# Shaping a minibinder against a cytochrome c biogenesis protein

The target is a cytochrome c biogenesis protein from Actinomycetes, or possibly a single domain of it.

Target sequence: MKRLKIEISVPESHAEAVIEALHAAGAGRVGEYARCSSVWKVTGNWQALPGSRPYDGEVGVVQHSEECRIESVCELDRAAAVQQAVREAHPYEEAVIHFLPLYEP

Our starting binder is a helical protein of 74 residues: SKEEEEKRKEAEKLIEEFAKELEELKKKYDKKEFRKVAKKLFQKYLLPIAKLANEAIFNEYLSAYKKILREAKQ

This is the structural model for those sequences.
């Protein structure tokens, strides 16, 4: 079964909740290890457009904030559950989560 | 094991409590506001359930949430 790389950006305030949701939904299984993920701090940049309801910041103003980048893996058949769990744990209206196919030679 | 069975029972009890509270919020709030309060309630129960649940039980939690959200659209 093909695996996907998972990439998430989330405010530090919600990083623990997102990591727990991610793993509980089935991400992070690598061989005989569970709950595998990598986390590091980044500066997030964004600008809310008219019509949005931002969790943080103001419409029209470019924002810079401290966020966590989270990376993990999951099997294809877990992606929908992982996405839903992360979206609901995430504070943003539009949660930043991406799934990328892994090349496995 | 006995410990795993006890964790399972506690997680399922929390899911039942969550679902009951979510149904009450569904009755109390209109559709637009319900989505906001429902997400906050989900987040309240997320960590307690995630610490106890295996993958199958956590999926029960997600399914209960999704079902009630879907019903609120009707």
């Amino acid at each position: 079964m093909k695996r996907l790389k998972i990439e998430i950006s989330v405010p530090e305030s919600h990083a623990e909740a997102v990591i727990e949701a991610l793993h509980a939904a089935g991400a992070g299984r690598v061989g005989e290890y569970a709950r595998c993920s990598s986390v590091w701090k980044v500066t997030g940049n964004w600008q809310a457009l008219p019509g949005s309801r931002p969790y943080d910041g103001e419409v029209g103003v470019v924002q810079h904030s401290e966020e966590c980048r989270i990376e993990s893996v999951c099997e294809l058949d877990r992606a929908a559950a992982v996405q839903q769990a992360v979206r609901e744990a995430h504070p943003y209206e539009e949660a930043v989560i991406h799934f990328l196919p892994l090349y496995e030679p | 094991s006995k410990e795993e069975e006890e964790k399972r029972k506690e997680a399922e009890k929390l899911i039942e409590e969550f679902a009951k509270e979510l149904e009450e919020l569904k009755k109390k709030y209109d559709k637009k506001e319900f989505r906001k309060v429902a997400k906050k309630l989900f987040q309240k129960y997320l960590l307690p359930i995630a610490k106890l649940a295996n993958e199958a039980i956590f999926n029960e939690y997600l399914s209960a949430y999704k079902k009630i959200l879907r019903e609120a659209k009707q």

The site spans two target helices and their neighboring loops. One helix offers A17, A21, A24 and A25, the other A81, A85 and A89. Among these small nonpolar residues sit charged and polar ones, including E16, E20, R78, Q84 and E88. The binder meets them with its second and third helices.

All structures and outcomes here come from computer prediction, with nothing measured at the bench. Each variant is made by changing the incumbent, the best binder so far, and is compared with it.

1. The first variant is N59I/K66L, both in the binder's third helix. N59 hydrogen bonds to target R78, and K66 only grazes target Q84. Modeling suggests that the binder gains affinity, so this pair is carried forward. I59 brushes target R78 and A81, while L66 settles against Q84. Nonpolar side chains may suit this alanine-rich helix, though neither change can take the credit alone.

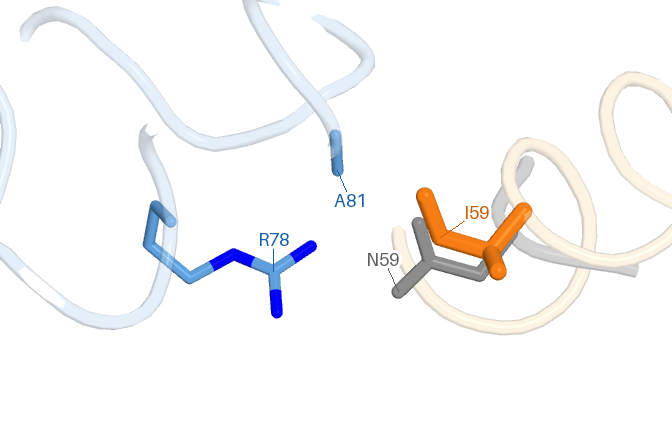
N59I beside target R78 and A81, with the old side chain in gray, the new one in orange and target residues in blue. Each close-up shows one of several predicted models, with close polar atoms joined by dashes; only those that persist from model to model count as bonds in the text.

2. A50Y/Y65N changes A50, which rests against target E20, and Y65, which packs and hydrogen bonds with target E88. Per the model, the pair probably impairs recognition severely, and the incumbent stays. No reliable pose emerges. Tyrosine may be too large for the alanine's space, or asparagine too short to reach E88.

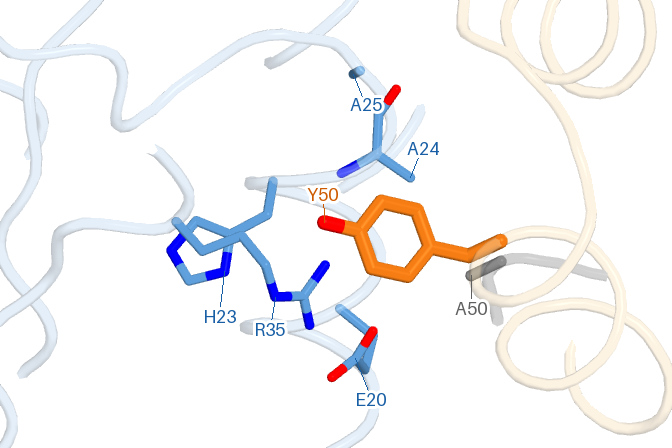
A50Y overlaid on the incumbent's pose, near target E20, H23 and A24.

3. L62F replaces a third-helix leucine lying against target Q84 and A85. It is expected to weaken binding and is dropped. The ring keeps both partners and adds E88, while binder F58 trades target A25 for A21. The extra bulk may disturb its neighbor's fit, but the contacts give no clear explanation.

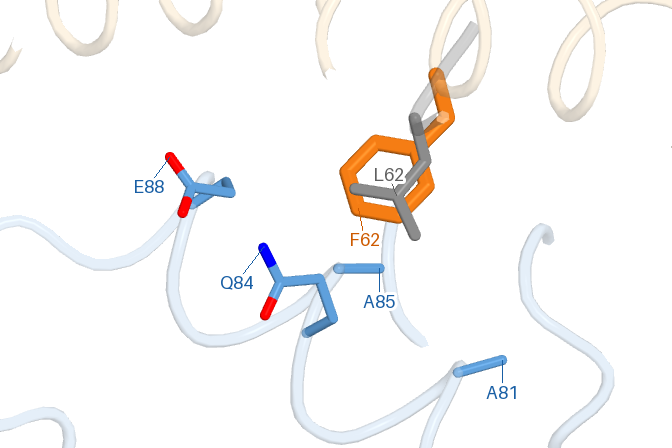
L62F with target A81, Q84, A85 and E88.

4. L69R changes a third-helix leucine that has no lasting contact with the target. Modeling suggests that affinity stays about the same, so the incumbent remains. R69 forms a salt bridge with target E88. An exposed ion pair often yields little, since both charges already interact well with water.

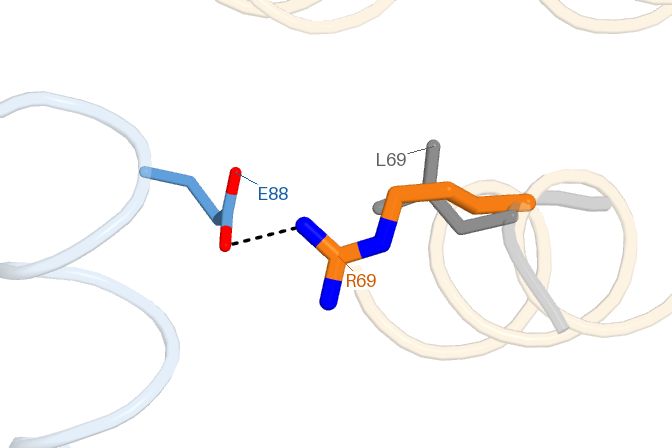
L69R and target E88.

5. K32V alters a second-helix lysine that makes no consistent target contact. Per the model, it probably leaves recognition intact, and it is not kept. Valine finds no partner either, which likely explains the indifference.

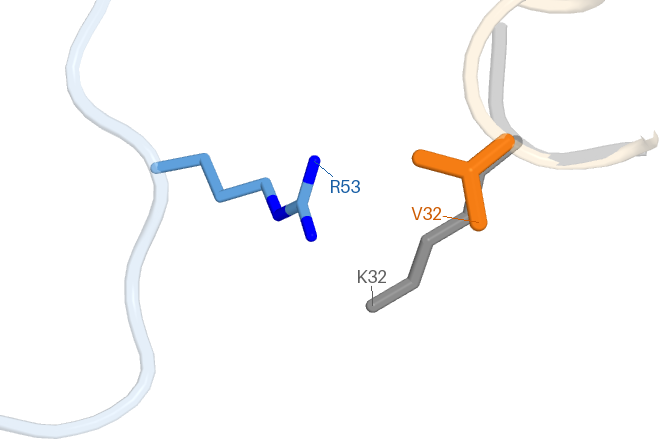
K32V near target R53.

6. K20E reverses a charge in the binder's first helix, where the lysine does not engage the target. It is expected to leave binding as is, and the incumbent stands. The glutamate is also out of reach, so its charge presumably matters little.

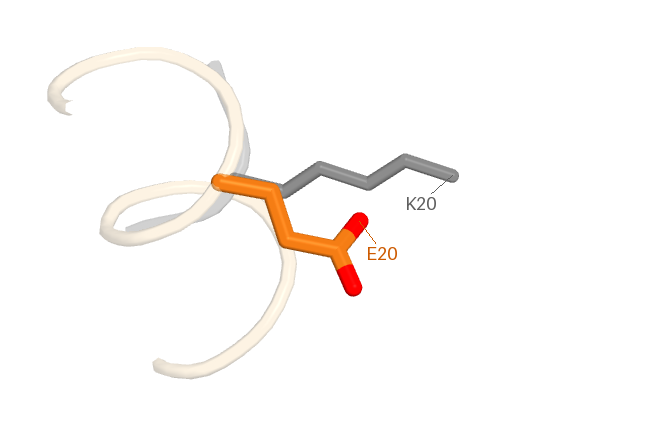
K20E, with no target residue close enough to draw.

7. D30S/I57G/L62F changes the loop residues D30 and I57, neither in steady touch with the target, along with L62, which lies on target Q84 and A85. Modeling suggests a large gain in affinity, and this variant becomes the incumbent. The binder shifts, and F62 now covers target A21, A24 and A25. Binder F58 leaves A24 and A25, and E55 loses its salt bridge to target R78. Meanwhile, binder K51 packs against target E20, and N54 hydrogen bonds to that residue's side chain and backbone.

Because L62F alone is predicted to hurt, its companions evidently matter, although neither touches the target. Glycine at 57 may let the loop rearrange so that the ring reaches the alanines, but no variant tests this separately.

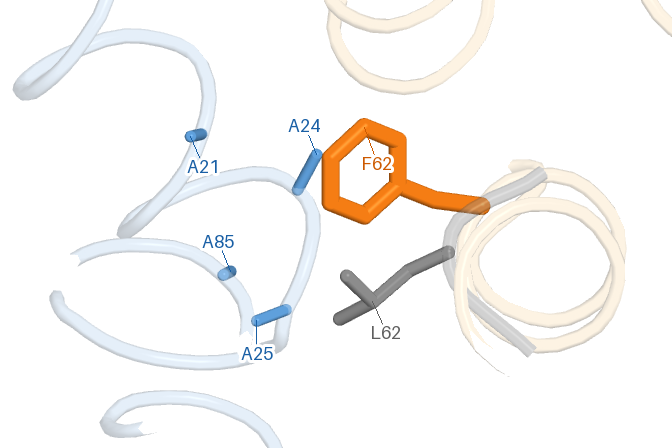
L62F with target A21, A24, A25 and A85, the old binder overlaid on the new pose.

8. K39I/N54L changes two polar residues of the second helix. K39 hydrogen bonds to the backbone of target R87, H90 and Y92 and packs on E88. N54 hydrogen bonds to target E20 and the A24 backbone, and lies against H23, A24 and R35. Per the model, recognition probably suffers badly, and the pair is rejected. The complex has no dependable pose. Neither new side chain can form hydrogen bonds, so either or both may remove an anchor.

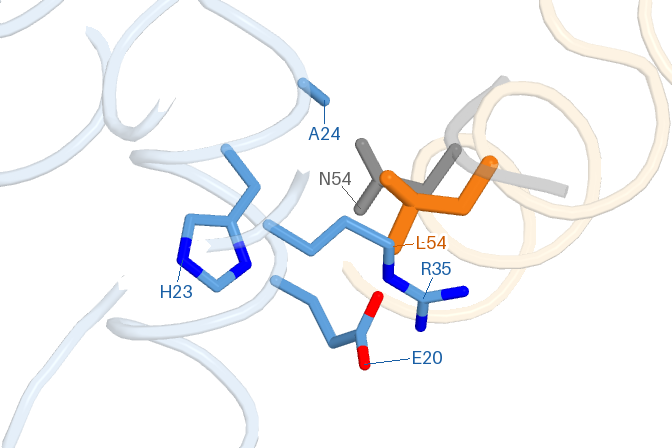
N54L overlaid on the incumbent's pose, among target E20, H23, A24 and R35.

9. S63D replaces a third-helix serine that just reaches target R78. It is expected to improve binding and joins the incumbent. D63 forms a salt bridge with R78, while binder I59 now packs on R78 and L66 on target A81. Unlike the ion pair in variant 4, this one comes with closer packing along its own helix, which may be why it helps.

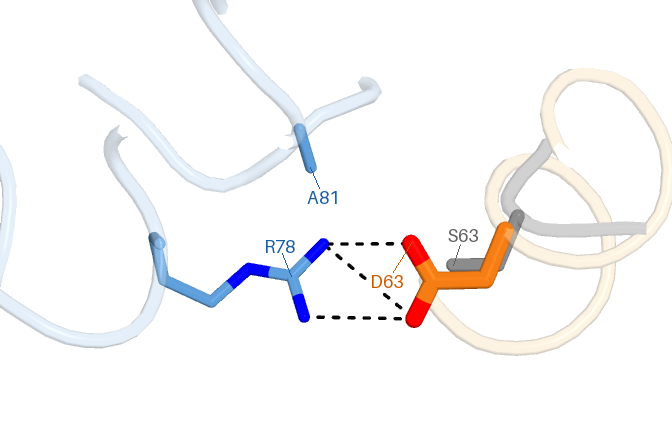
S63D with target R78 and A81.

10. Q43M/A50L changes two second-helix residues. Q43 hydrogen bonds to the backbone of target E88 and A89 and packs on A89, while A50 sits against target E20. Modeling suggests a steep loss of affinity, so the incumbent holds. The model cannot place this binder with confidence. Methionine lacks glutamine's hydrogen bond donor, and leucine may crowd E20. Both variants that enlarge A50 fare poorly, but each carries another change.

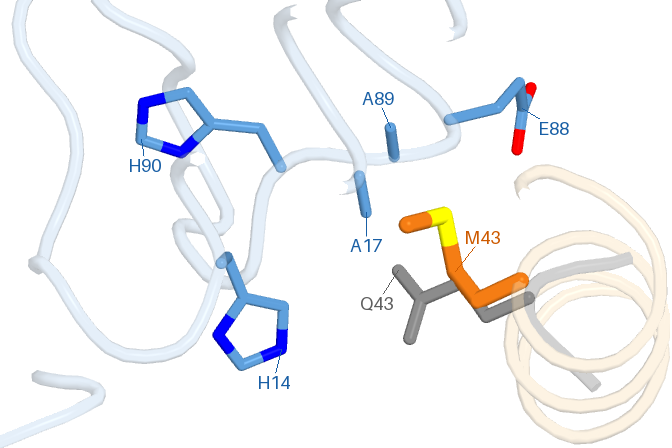
Q43M overlaid on the incumbent's pose, near target E88, A89 and H90.

11. L46F enlarges a second-helix leucine nestled among target A17, A21 and A89. Per the model, it probably impairs recognition greatly, and it is discarded. The ring keeps A21 and A89 but exchanges A17 for E20. Binder K39 loses its hydrogen bonds to target R87 and Y92, and Q43 no longer packs on A89. The ring seems too big here, perhaps levering the helix away from its polar anchors.

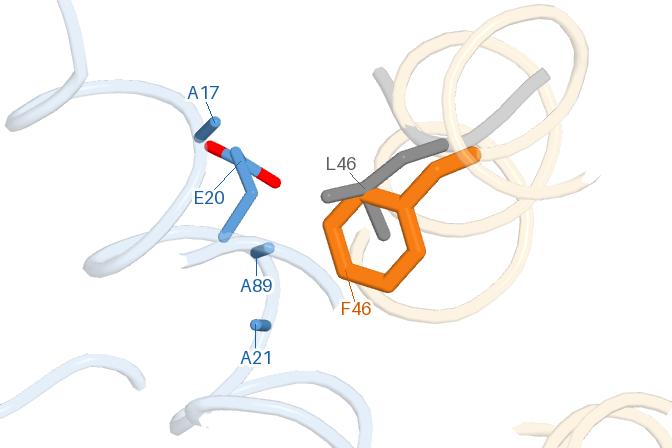
L46F among target A17, E20, A21 and A89.

12. L66R replaces the leucine that covers target A81, Q84 and A85 and hydrogen bonds to Q84 through its backbone. It is expected to weaken binding sharply, so leucine stays. R66 retains A85 and forms a salt bridge with target E88, but leaves A81 and Q84. Binder K39, L46 and I59 also lose packing contacts. The ion pair apparently cannot make up for a poorer fit on this largely nonpolar patch.

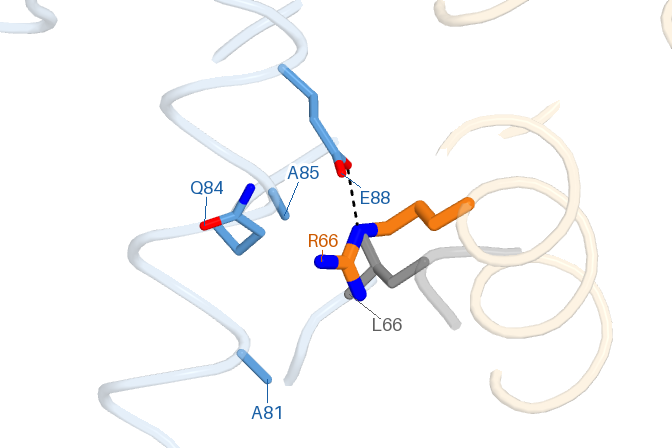
L66R with target A81, Q84, A85 and E88.

13. K32I changes a lysine that, in the present incumbent, lies near the like-charged target R53. Modeling suggests that the binder retains its affinity, and the change is set aside. Isoleucine makes no lasting contact. Any repulsion it relieves is probably slight.

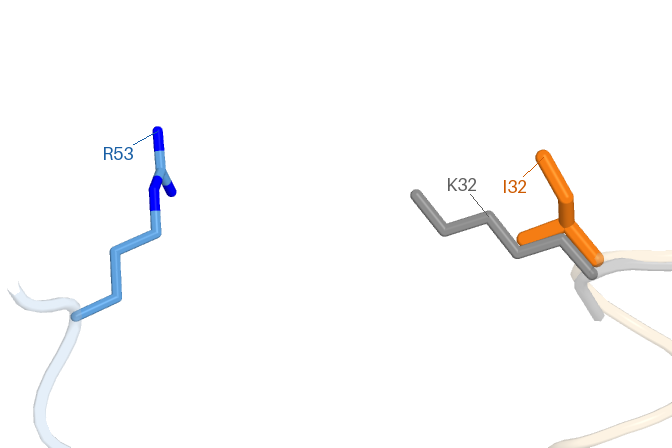
K32I near target R53.

14. E55Q/L66R changes E55, which skims target R35, and L66, which rests on target A81, Q84 and A85. Per the model, recognition is probably much worse, and the incumbent is unchanged. Q55 skims R35 just as glutamate does. R66 packs on A81 and Q84 and hydrogen bonds to Q84, but approaches the positive target R78, while binder R70 loses its hydrogen bond to Q84. Given variant 12, arginine is the likely cause: it sits differently in the two models and appears to suit the patch in neither.

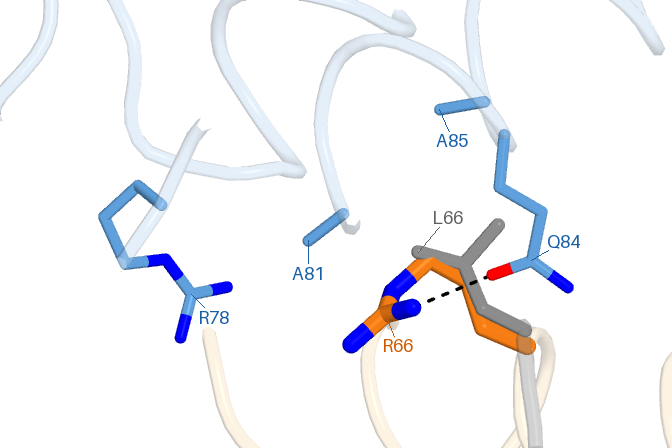
L66R with target R78, A81, Q84 and A85.

15. K32R keeps the positive charge of the lysine near target R53. It is expected to leave binding much as it is and is not adopted. Arginine has no consistent target contact. With valine, isoleucine and arginine all tolerated, this position seems to contribute little.

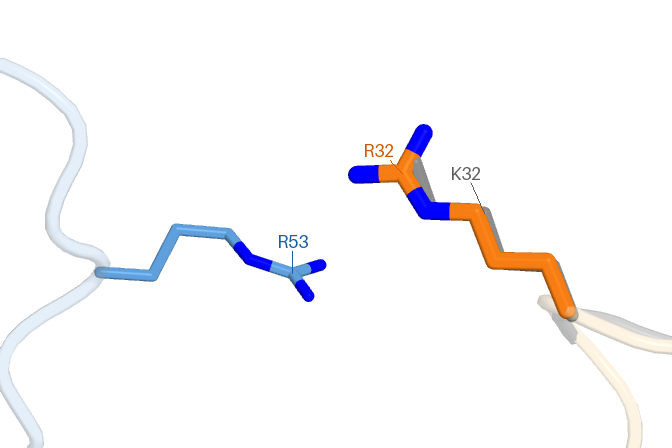
K32R near target R53.

16. Y61L/L69I changes two third-helix residues: Y61 has no steady target partner, and L69 now packs on target E88. Modeling suggests about the same affinity, so the incumbent stays. L61 remains off the interface, and I69 keeps the E88 contact. Elsewhere, binder L46, I59 and R70 gain contacts while K39 and F42 lose some, and these may roughly cancel.

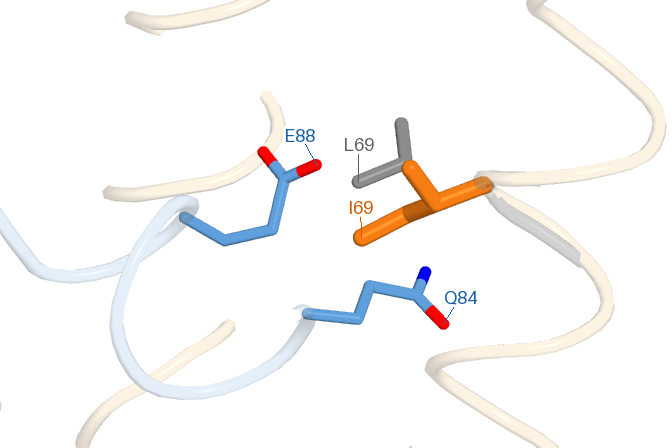
L69I with target Q84 and E88.

17. N54S/L66F/K73T changes N54, hydrogen bonded to target E20 and A24; L66, seated on target A81, Q84 and A85; and K73, which forms a salt bridge with target E88. Per the model, the trio probably impairs recognition severely, and it is not kept. No trustworthy pose results. Serine may fall short of asparagine's partners, phenylalanine may crowd the leucine's space, and threonine gives up the charge, but their effects cannot be separated.

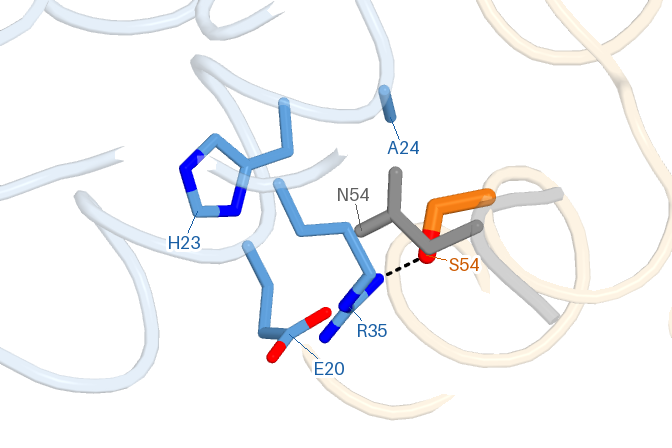
N54S overlaid on the incumbent's pose, among target E20, H23, A24 and R35.

The best design overall is variant 9, which carries D30S/I57G/N59I/L62F/S63D/K66L. It has a confidently modeled interface and is predicted to bind far better than the starting design.

Final sequence: SKEEEEKRKEAEKLIEEFAKELEELKKKYSKKEFRKVAKKLFQKYLLPIAKLANEAGFIEYFDAYLKILREAKQ

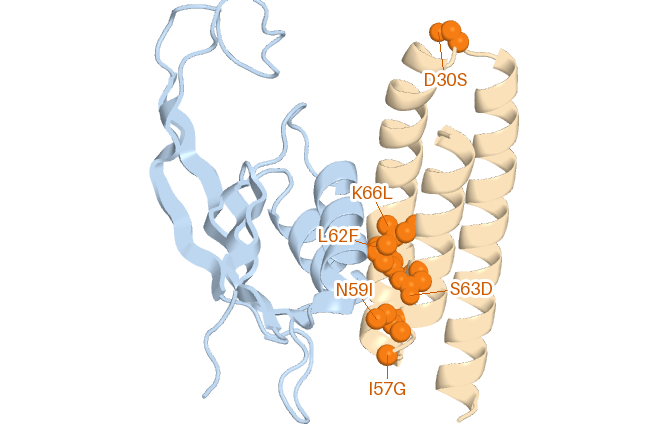
The final complex, with the target in pale blue, the binder in pale orange and side chains that differ from the start as orange spheres.

So what does this target want? The predictions favor well-fitted nonpolar side chains over its alanines. Binder L46 covers target A17, A21 and A89, L66 covers A81 and A85, and I59 lies on A25 and R78. F62 spans A21, A24, A25 and A85, but is favored only in the shifted pose that comes with D30S/I57G.

Around that core, the predictions favor an aspartate at binder position 63 facing target R78. They also support keeping the hydrogen bond donors K39 and Q43 against the target backbone from R87 to Y92, and N54 beside target E20 and A24, though these were only changed in combination. Binder positions 20, 32, 61 and 69 tolerate the substitutions tried.

The clearest things to avoid, by these models, are phenylalanine at binder position 46 and arginine at 66. Enlarging A50 or removing the polar anchors also looks risky, and a new salt bridge to target E88 brings no predicted gain in either variant that makes one.